# Substitutions in a minibinder against a BID domain-containing protein

The target, a BID domain-containing protein from Rhizobium meliloti: RAALVETATRVWRDPADAIGKIEDLIVKGFAGERIAAAVTNDPAAYGALRGSDRIMDKLLAVGRERKGALQAVPEAASRIRSLGASYASALDAETRSITEERRRMAVAIPGLSPAAEDALKRLAAQIKNKDGKLDVAAGSLDPHIAREFAKVSRALDERFGRNAILRGETDVINRVSPAQRRAFEAMRDRLTILQQAVRIQSSQEIISERQRRVIDRARGVTR

The starting design, a 65-residue minibinder: MTEEEAKRNAETMSDAKDVMEAAKKQFQETKDPKKKSLLSAIHAVAFVIYDQRQSEVMEYFESKS

This is the structural model for those sequences.
């Protein structure tokens, strides 16, 4: 862009205005090559040219200035072509980044069978009975359950990156779209309301304490 | 959903959170790739169950407010 500004100063009386028009066309999706050709064919369409092209002025300083302006047009066209290519490349990179994020968010998480939830409850019971430890020896899970768990793990890895949630990466939410980011934040705020409502509506301290511990740990992701 | 269902879902959330924490801790402690793979899968399922039950419990309490 700096090189185009320098060249445009030699071509147009108001180079900022000419550049603004050229940049607007690039943003609107016109190919840089077509804009460069249009400037080559009729540079005056993008603003008043420096100097004068009147016959009586051709040998004067203002006539030489116009000749210099017209001679700089090919370089301006080359800079416009380069600017358009740079914008197209950046747009392609941004498009690929957004497309990959949406593909990851479109990855379906397999529905969990009732057997999978029963397996989770048995694992939770192990924690209470085995000093907070899970039994992960070979064959500790039914092969069908282990296969279902592996499918979920692969889907989460594809969606969020390998083991991202397990490692407690605080930026997992930041790798999603702004709309999805707001949904995660809204869920956190609703959890605060839910914790208060459970305390008011329930005298069951065990459930309230489990809820409080879960909420406190979930909030620890943000700290 | 009923209050009883909301209480069961909250209990499931707590169980899922406990499993996630234990799986994460053991994942960090073991060097065995097979055990790491199993612990990662256990953590993934617990997270999905936690997230789903949390959404259901939150929906219940919004309907009561």
């Amino acid at each position: 862009r700096a090189a185009l500004v320098e060249t445009a100063t030699r071509v147009w009386r108001d180079p900022a205005d000419a550049i603004g028009k050229i940049e607007d066309l690039i943003v609107k999706g016109f190919a840089g090559e077509r804009i460069a050709a249009a400037v080559t064919n009729d540079p005056a369409a993008y603003g008043a040219l420096r100097g004068s092209d009147r016959i009586m002025d051709k040998l004067l300083a203002v006539g030489r200035e116009r000749k210099g302006a017209l001679q700089a047009v090919p370089e301006a066209a080359s800079r416009i072509r380069s600017l358009g290519a740079s914008y197209a490349s950046a747009l392609d990179a941004e498009t690929r980044s957004i497309t990959e994020e949406r593909r990851r968010m479109a990855v379906a998480i397999p529905g969990l069978s009732p057997a999978a939830e029963d397996a989770l409850k048995r694992l939770a019971a192990q924690i209470k009975n085995k000093d907070g430890k899970l039994d992960v020896a070979a064959g500790s899970l039914d092969p069908h359950i282990a296969r279902e768990f592996a499918k979920v793990s692969r889907a989460l890895d594809e969606r969020f990156g390998r083991n991202a949630i397990l490692r407690g990466e605080t930026d997992v939410i930041n790798r999603v779209s702004p709309a999805q980011r707001r949904a995660f934040e809204a869920m956190r705020d609703r959890l605060t309301i839910l914790q208060q409502a459970v305390r008011i509506q329930s005298s069951q301290e065990i459930i309230s304490e489990r809820q409080r511990r879960v909420i406190d740990r979930a909030r620890g992701v943000t700290r | 959903m009923t209050e009883e269902e909301a209480k069961r879902n909250a209990e499931t959330m707590s169980d899922a959170k406990d499993v996630m924490e234990a799986a994460k801790k053991q994942f960090q402690e073991t060097k065995d790739p097979k055990k790491k793979s199993l612990l990662s899968a256990i953590h993934a399922v617990a997270f999905v169950i936690y997230d789903q039950r949390q959404s259901e419990v939150m929906e219940y309490f919004e309907s009561k407010s």

All structures and binding effects described here are computed predictions, not measurements.

The site is largely helical and hydrophobic. The binder's first helix lies against target Leu120, Leu123, Ala124, Ile127 and the loop residue Leu134. Its second helix runs past target Val136, Phe149, Val152, Leu112 and Ile165, with polar contacts to Asn163 and Glu117. Throughout, residues numbered above 100 belong to the target, and the rest to the binder. Each step is compared with the parent sequence, the best design so far.

## Step 1: A23R and L38V

With A23R and L38V, predicted binding worsens sharply. In the parent sequence, Ala23 of the first helix grazes target Leu134, while Leu38 of the second rests against Val136 and Leu141. Arginine may be too bulky and valine too short, but the variant has no reliable bound structure in which to check either idea.

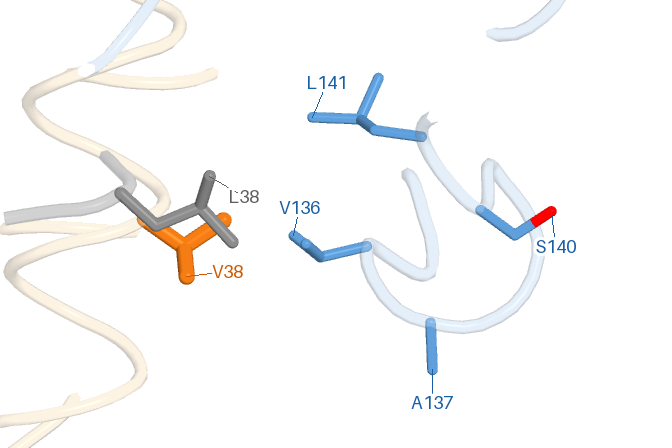
L38V near target Val136, Ala137, Ser140 and Leu141, with the old side chain gray, the new one orange and target residues blue. In every panel, a dashed line is a polar contact in that particular model; only those that persist from model to model count as bonds in the text.

## Step 2: M13E and R53Q

For M13E and R53Q, the model expects binding to fall. Position 13 makes no lasting target contact in either form. Arg53, on the second helix, forms a salt bridge with target Glu117 that neutral glutamine cannot keep. The binder also shifts, losing contacts with Leu156 and Leu194 while gaining Val176. The missing charge pair is the likelier cause, though it is not tested alone.

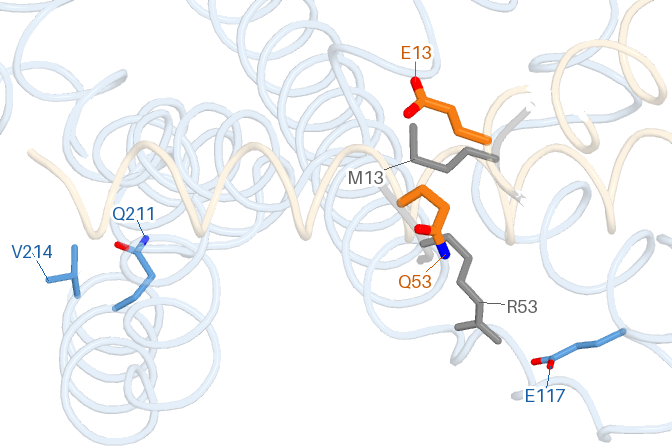
R53Q and M13E, with target Glu117, Gln211 and Val214.

## Step 3: V45I

The predicted verdict on V45I is weaker binding. Val45 sits midway along the second helix, against target Leu112, Phe149 and Val152. Isoleucine adds just one carbon, yet loses Leu112, and as the binder moves, Val48 leaves Val152 and Phe61 leaves Leu194. This suggests little spare room at position 45.

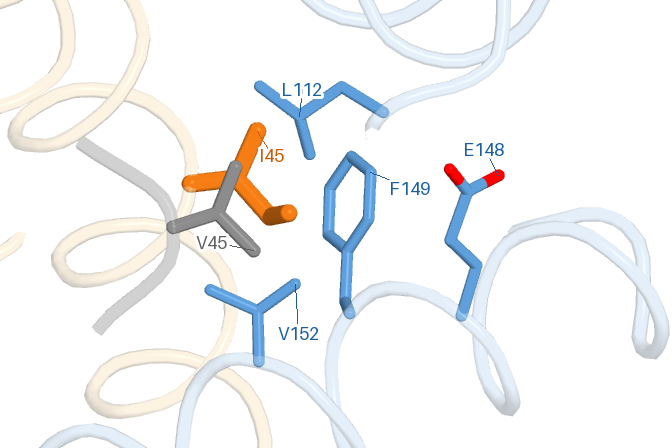
V45I among target Leu112, Phe149 and Val152.

## Step 4: V19F, K24Q and Q54W

Together, V19F, K24Q and Q54W are predicted to be strongly unfavorable. Val19 nestles among target Leu120, Leu123, Ala124 and Ile127, whereas Lys24 only brushes Leu166 and Gln54 has no regular partner. A phenyl ring could overcrowd the space around Val19, but the model cannot place this variant with confidence, so the cause remains open.

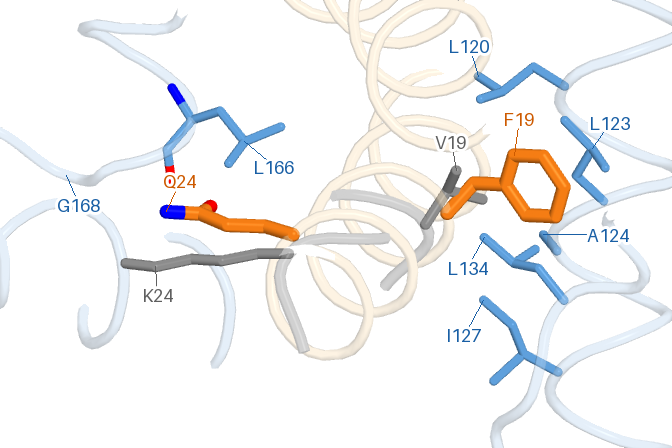
V19F and K24Q laid onto the earlier design's pose, with target Leu120, Leu123, Ala124, Ile127 and Leu166.

## Step 5: A10K, S14Y and M58I

The combination of A10K, S14Y and M58I leaves predicted affinity about the same. Positions 10 and 14 stay clear of the target. Replacing Met58 with the shorter, branched isoleucine gives up target Leu191, and Phe61 slips off Leu194 as the pose changes. These contacts near the binder's C-terminus appear dispensable. The starting design remains the parent sequence.

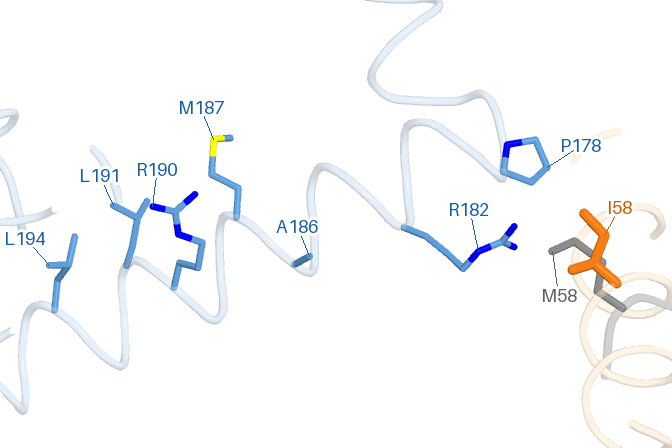
M58I near target Met187, Arg190, Leu191 and Leu194.

## Step 6: V45T and F61Y

With V45T and F61Y, the binder is expected to grip the target better. Threonine has roughly valine's shape, with a hydroxyl replacing a methyl; it keeps target Leu112 and Phe149 but loses Val152. Tyr61 gives up the contact Phe61 made with Leu194. The binder resettles, and its Thr12 now hydrogen-bonds to target Glu117. The new seating may explain the gain, but neither substitution can be credited alone. Both enter the parent sequence.

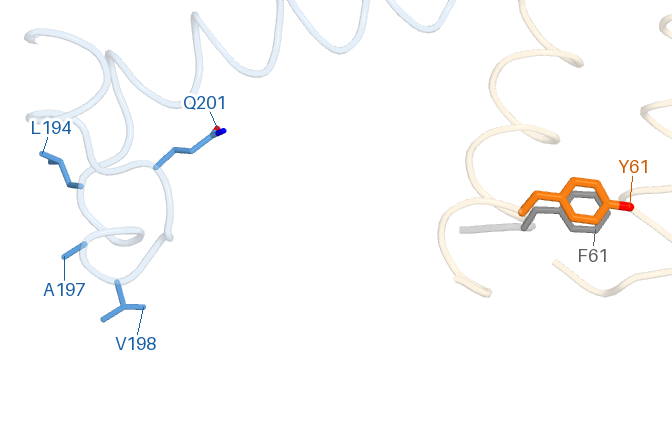
F61Y near target Leu194, Ala197, Val198 and Gln201.

## Step 7: I49W

I49W improves computed binding. Ile49, on the second helix, touches target Leu112 and Leu120. Tryptophan keeps both and extends to Glu117 and Lys121, probably because its broad ring can cover the leucines and the carbon stems of the charged side chains together.

The pose adjusts: Asp15 gains a salt bridge with target Lys128 and Thr45 reaches Leu120, while Thr12 leaves Glu117 and Val19 leaves Leu120. Here the gain belongs to a single substitution, and Trp49 is carried forward.

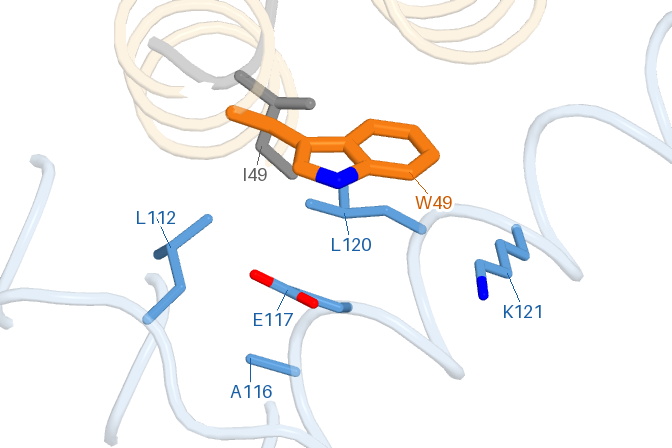
I49W against target Leu112, Glu117, Leu120 and Lys121.

## Step 8: K24P

For K24P, the model expects binding to weaken. In the current parent sequence, Lys24 lies against target Leu166 and hydrogen-bonds to its backbone. Proline keeps the touch but cannot donate that bond. It also tends to distort helices, which could explain why Asp15 loses Lys128 and Ala22 loses Leu134 elsewhere along the first helix.

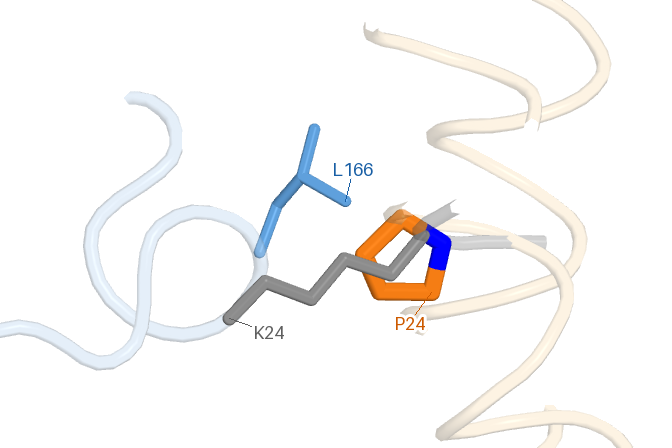
K24P beside target Leu166, with the old binder laid onto the new pose.

## Step 9: H43A, A46V and S55N

The predicted verdict on H43A, A46V and S55N is poorer binding. His43 spans target Ile165 and Leu166, but alanine reaches only Leu166. Position 46 still just skims Leu120, and position 55 stays out of contact. In the shifted pose, Met20 picks up Ile165 and Val19 picks up Leu134, while Lys24 loses its hydrogen bond. A poorer fit around Ile165 and Leu166 is a plausible explanation.

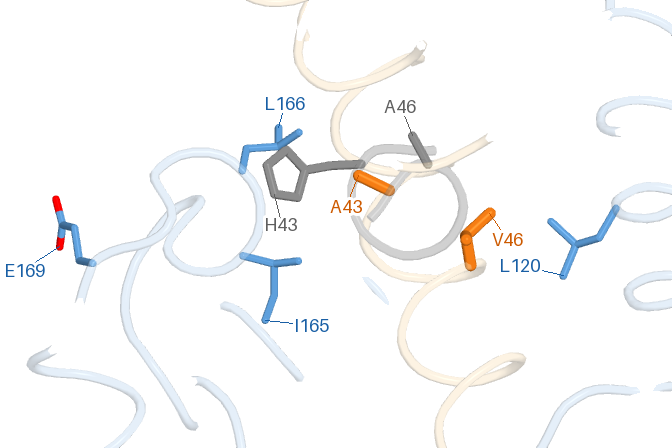
H43A and A46V, with target Leu120, Ile165 and Leu166.

## Step 10: D18Y and A44E

D18Y with A44E is predicted to be unfavorable, even though contacts are added. Asp18 scarcely meets target Ile127, whereas Tyr18 rests on Lys128. Glu44 keeps alanine's contact with Ser153, reaches Leu156 and hydrogen-bonds to the Leu166 backbone; Thr45 also bonds to the Phe149 backbone. The contacts do not explain the decline, although burying a carboxylate among leucines could cost more than these gains return.

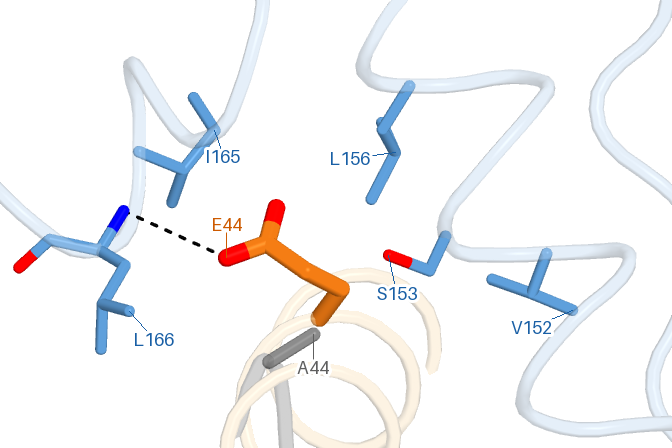
A44E among target Ser153, Leu156, Ile165 and Leu166.

## Step 11: F47D, R53H and Q54E

Combining F47D, R53H and Q54E greatly decreases predicted affinity. Phe47 lies against target Ile165, which the small, charged aspartate hardly reaches. His53 loses the salt bridge to Glu117, and position 54 remains without a partner. The binder shifts and Lys24 loses its hydrogen bond. Giving up a hydrophobic contact and a charge pair together probably accounts for much of the drop.

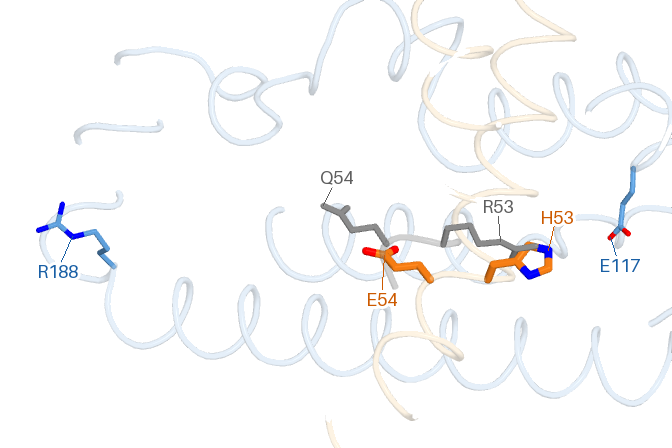
Q54E and R53H, with target Glu117 and Arg188.

## Step 12: M20R, K24F and L38V

With M20R, K24F and L38V, the modelled grip is worse. Position 20 makes no steady contact either way, and Val38 still meets target Val136. Phe24 touches Leu166 but, like proline, cannot hydrogen-bond to its backbone. Ser40 also loses its bond to Asn163, and a new salt bridge from Asp51 to target Arg190 apparently fails to compensate.

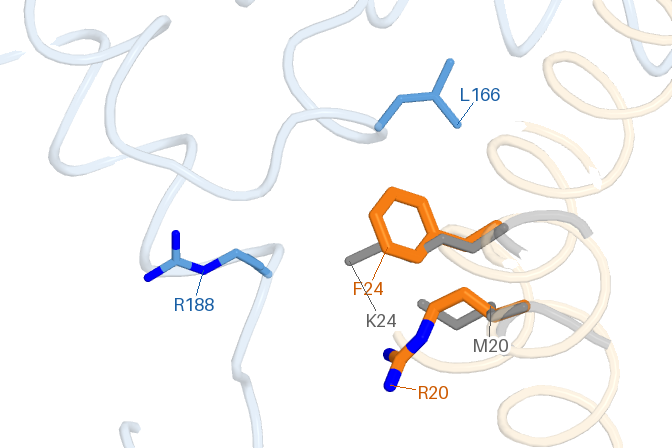
K24F and M20R, with target Leu166 and Arg188 and the old binder laid onto the new pose.

## Step 13: L39V and W49D

L39V and W49D make computed binding much worse. Shortening Leu39 leaves only a glancing contact with target Val136. Asp49 still meets Leu112 and Leu120, but loses Lys121 and brings a negative charge close to Glu117. The Lys24 hydrogen bond also disappears, as do the contacts of Gln26 with Lys133 and Lys35 with Val136. Charge repulsion and the missing ring are likely contributors, though L39V may share the responsibility.

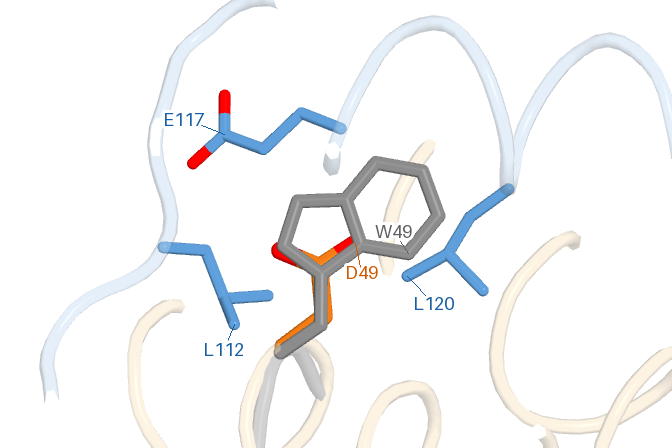
W49D near target Leu112, Glu117 and Leu120, with the old binder laid onto the new pose.

## Step 14: A6V, K17Q and Q54H

For A6V, K17Q and Q54H, the model expects binding to rise. Positions 6 and 17 make no lasting target contact before or after. His54 lays its ring against target Leu191, where glutamine had no stable contact, and Phe47 gains Leu156. This added packing offers the simplest explanation, although His54 is not tested alone. All three join the parent sequence.

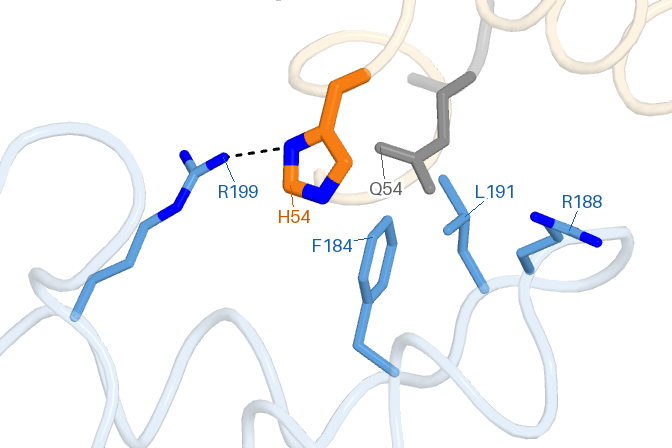
Q54H near target Phe184, Arg188 and Leu191.

## Step 15: D18N, V19I and Y61W

The predicted verdict on D18N, V19I and Y61W is little change. Position 18 still only brushes target Ile127. Ile19 keeps valine's partners and adds Leu120, while Trp61 reaches Leu194. Position 19 thus seems to tolerate a modest enlargement, but the extra contacts bring no evident benefit, and the parent sequence stays.

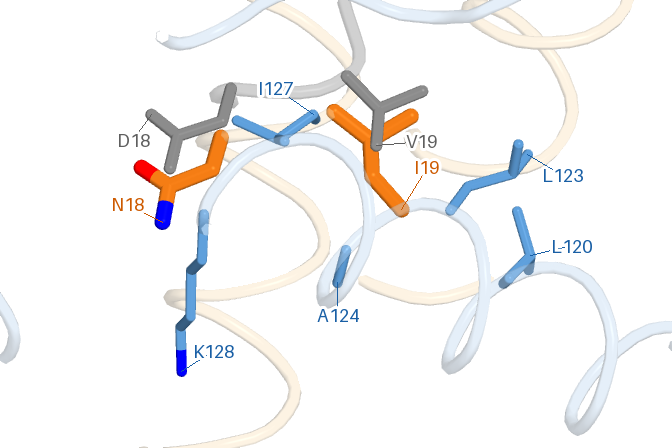
V19I and D18N, with target Leu120, Leu123, Ala124, Ile127 and Lys128.

## Step 16: F27L, A41L and V48I

F27L, A41L and V48I together are predicted to be unfavorable. Leu27 keeps target Leu166, Leu41 adds Ala150 to its Phe149 contact, and Ile48 retains Ile109, Leu112, Val152 and Leu156. Leu38 and Met58 gain contacts too, but Ser40 loses its hydrogen bond to Asn163. The larger side chains at 41 and 48 may crowd the second helix, though the contacts give no clear answer.

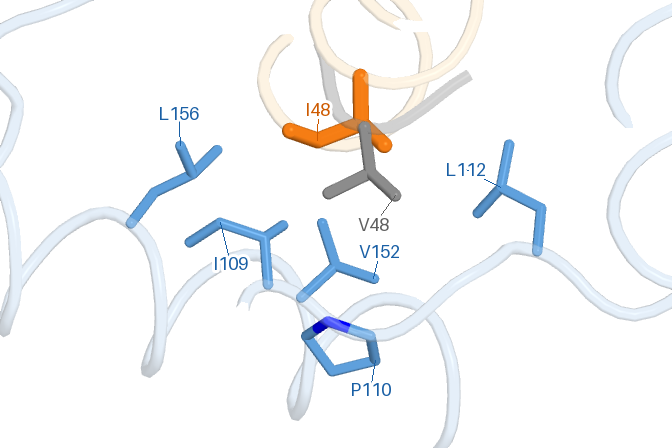
V48I among target Ile109, Leu112, Val152 and Leu156.

## Step 17: Q26M and Y61E

Q26M with Y61E barely alters predicted affinity. Methionine preserves the packing of Gln26 against target Lys133 and Leu134 while dropping its hydrogen bond to the Leu134 backbone. Position 61 stays out of contact. That bond appears to be expendable, and the parent sequence is retained.

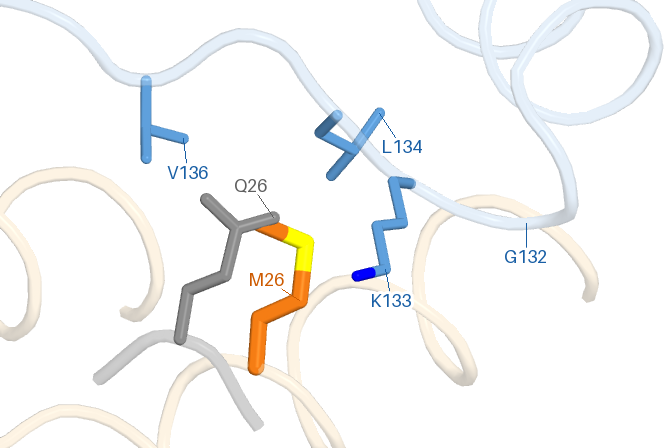
Q26M beside target Gly132, Lys133, Leu134 and Val136.

## The resulting design

The best design comes from step 14 and carries A6V, K17Q, V45T, I49W, Q54H and F61Y. It is predicted to bind far better than the starting design, with a confidently modelled interface.

Its sequence: MTEEEVKRNAETMSDAQDVMEAAKKQFQETKDPKKKSLLSAIHATAFVWYDQRHSEVMEYYESKS

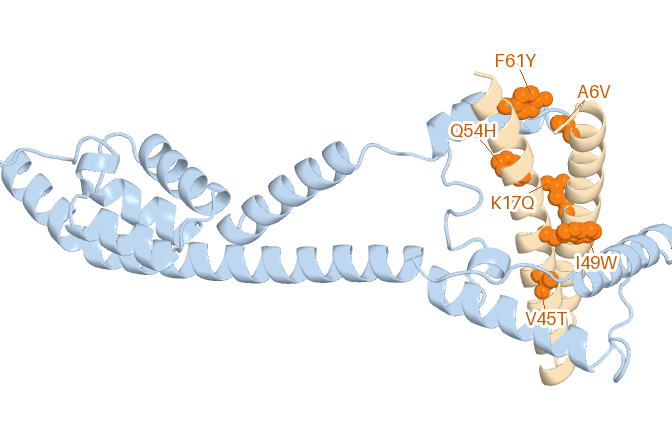
The final complex, with the target pale blue, the binder pale orange and side chains that differ from the start as orange spheres.

## What this target wants from a binder

The predictions favor a closely fitted, mostly hydrophobic face. Binder Val19 and Ile42 meet the patch around target Leu123, Leu38 and Leu39 cover Val136, and His43 and Phe47 lie against Ile165. The clearest preference is for a large aromatic at position 49, where tryptophan spans target Leu112, Glu117, Leu120 and Lys121. Position 45 favors a compact side chain such as threonine or valine. Less direct evidence supports keeping 41, 44 and 48 small and placing histidine at 54 against Leu191.

Around this face, the predictions favor Arg53 paired with target Glu117, Lys24 bonding to the Leu166 backbone, and Ser40 bonding to Asn163. Positions 58 and 61, and the hydrogen bond from Gln26, appear more forgiving.

They disfavor isoleucine at 45 and proline at 24. Acidic residues at 44, 47 or 49, phenylalanine at 19 and arginine at 23 are also best avoided, although each appears only alongside other substitutions. On this surface, extra contacts alone do not ensure better predicted binding; side-chain size and charge also have to suit the spot.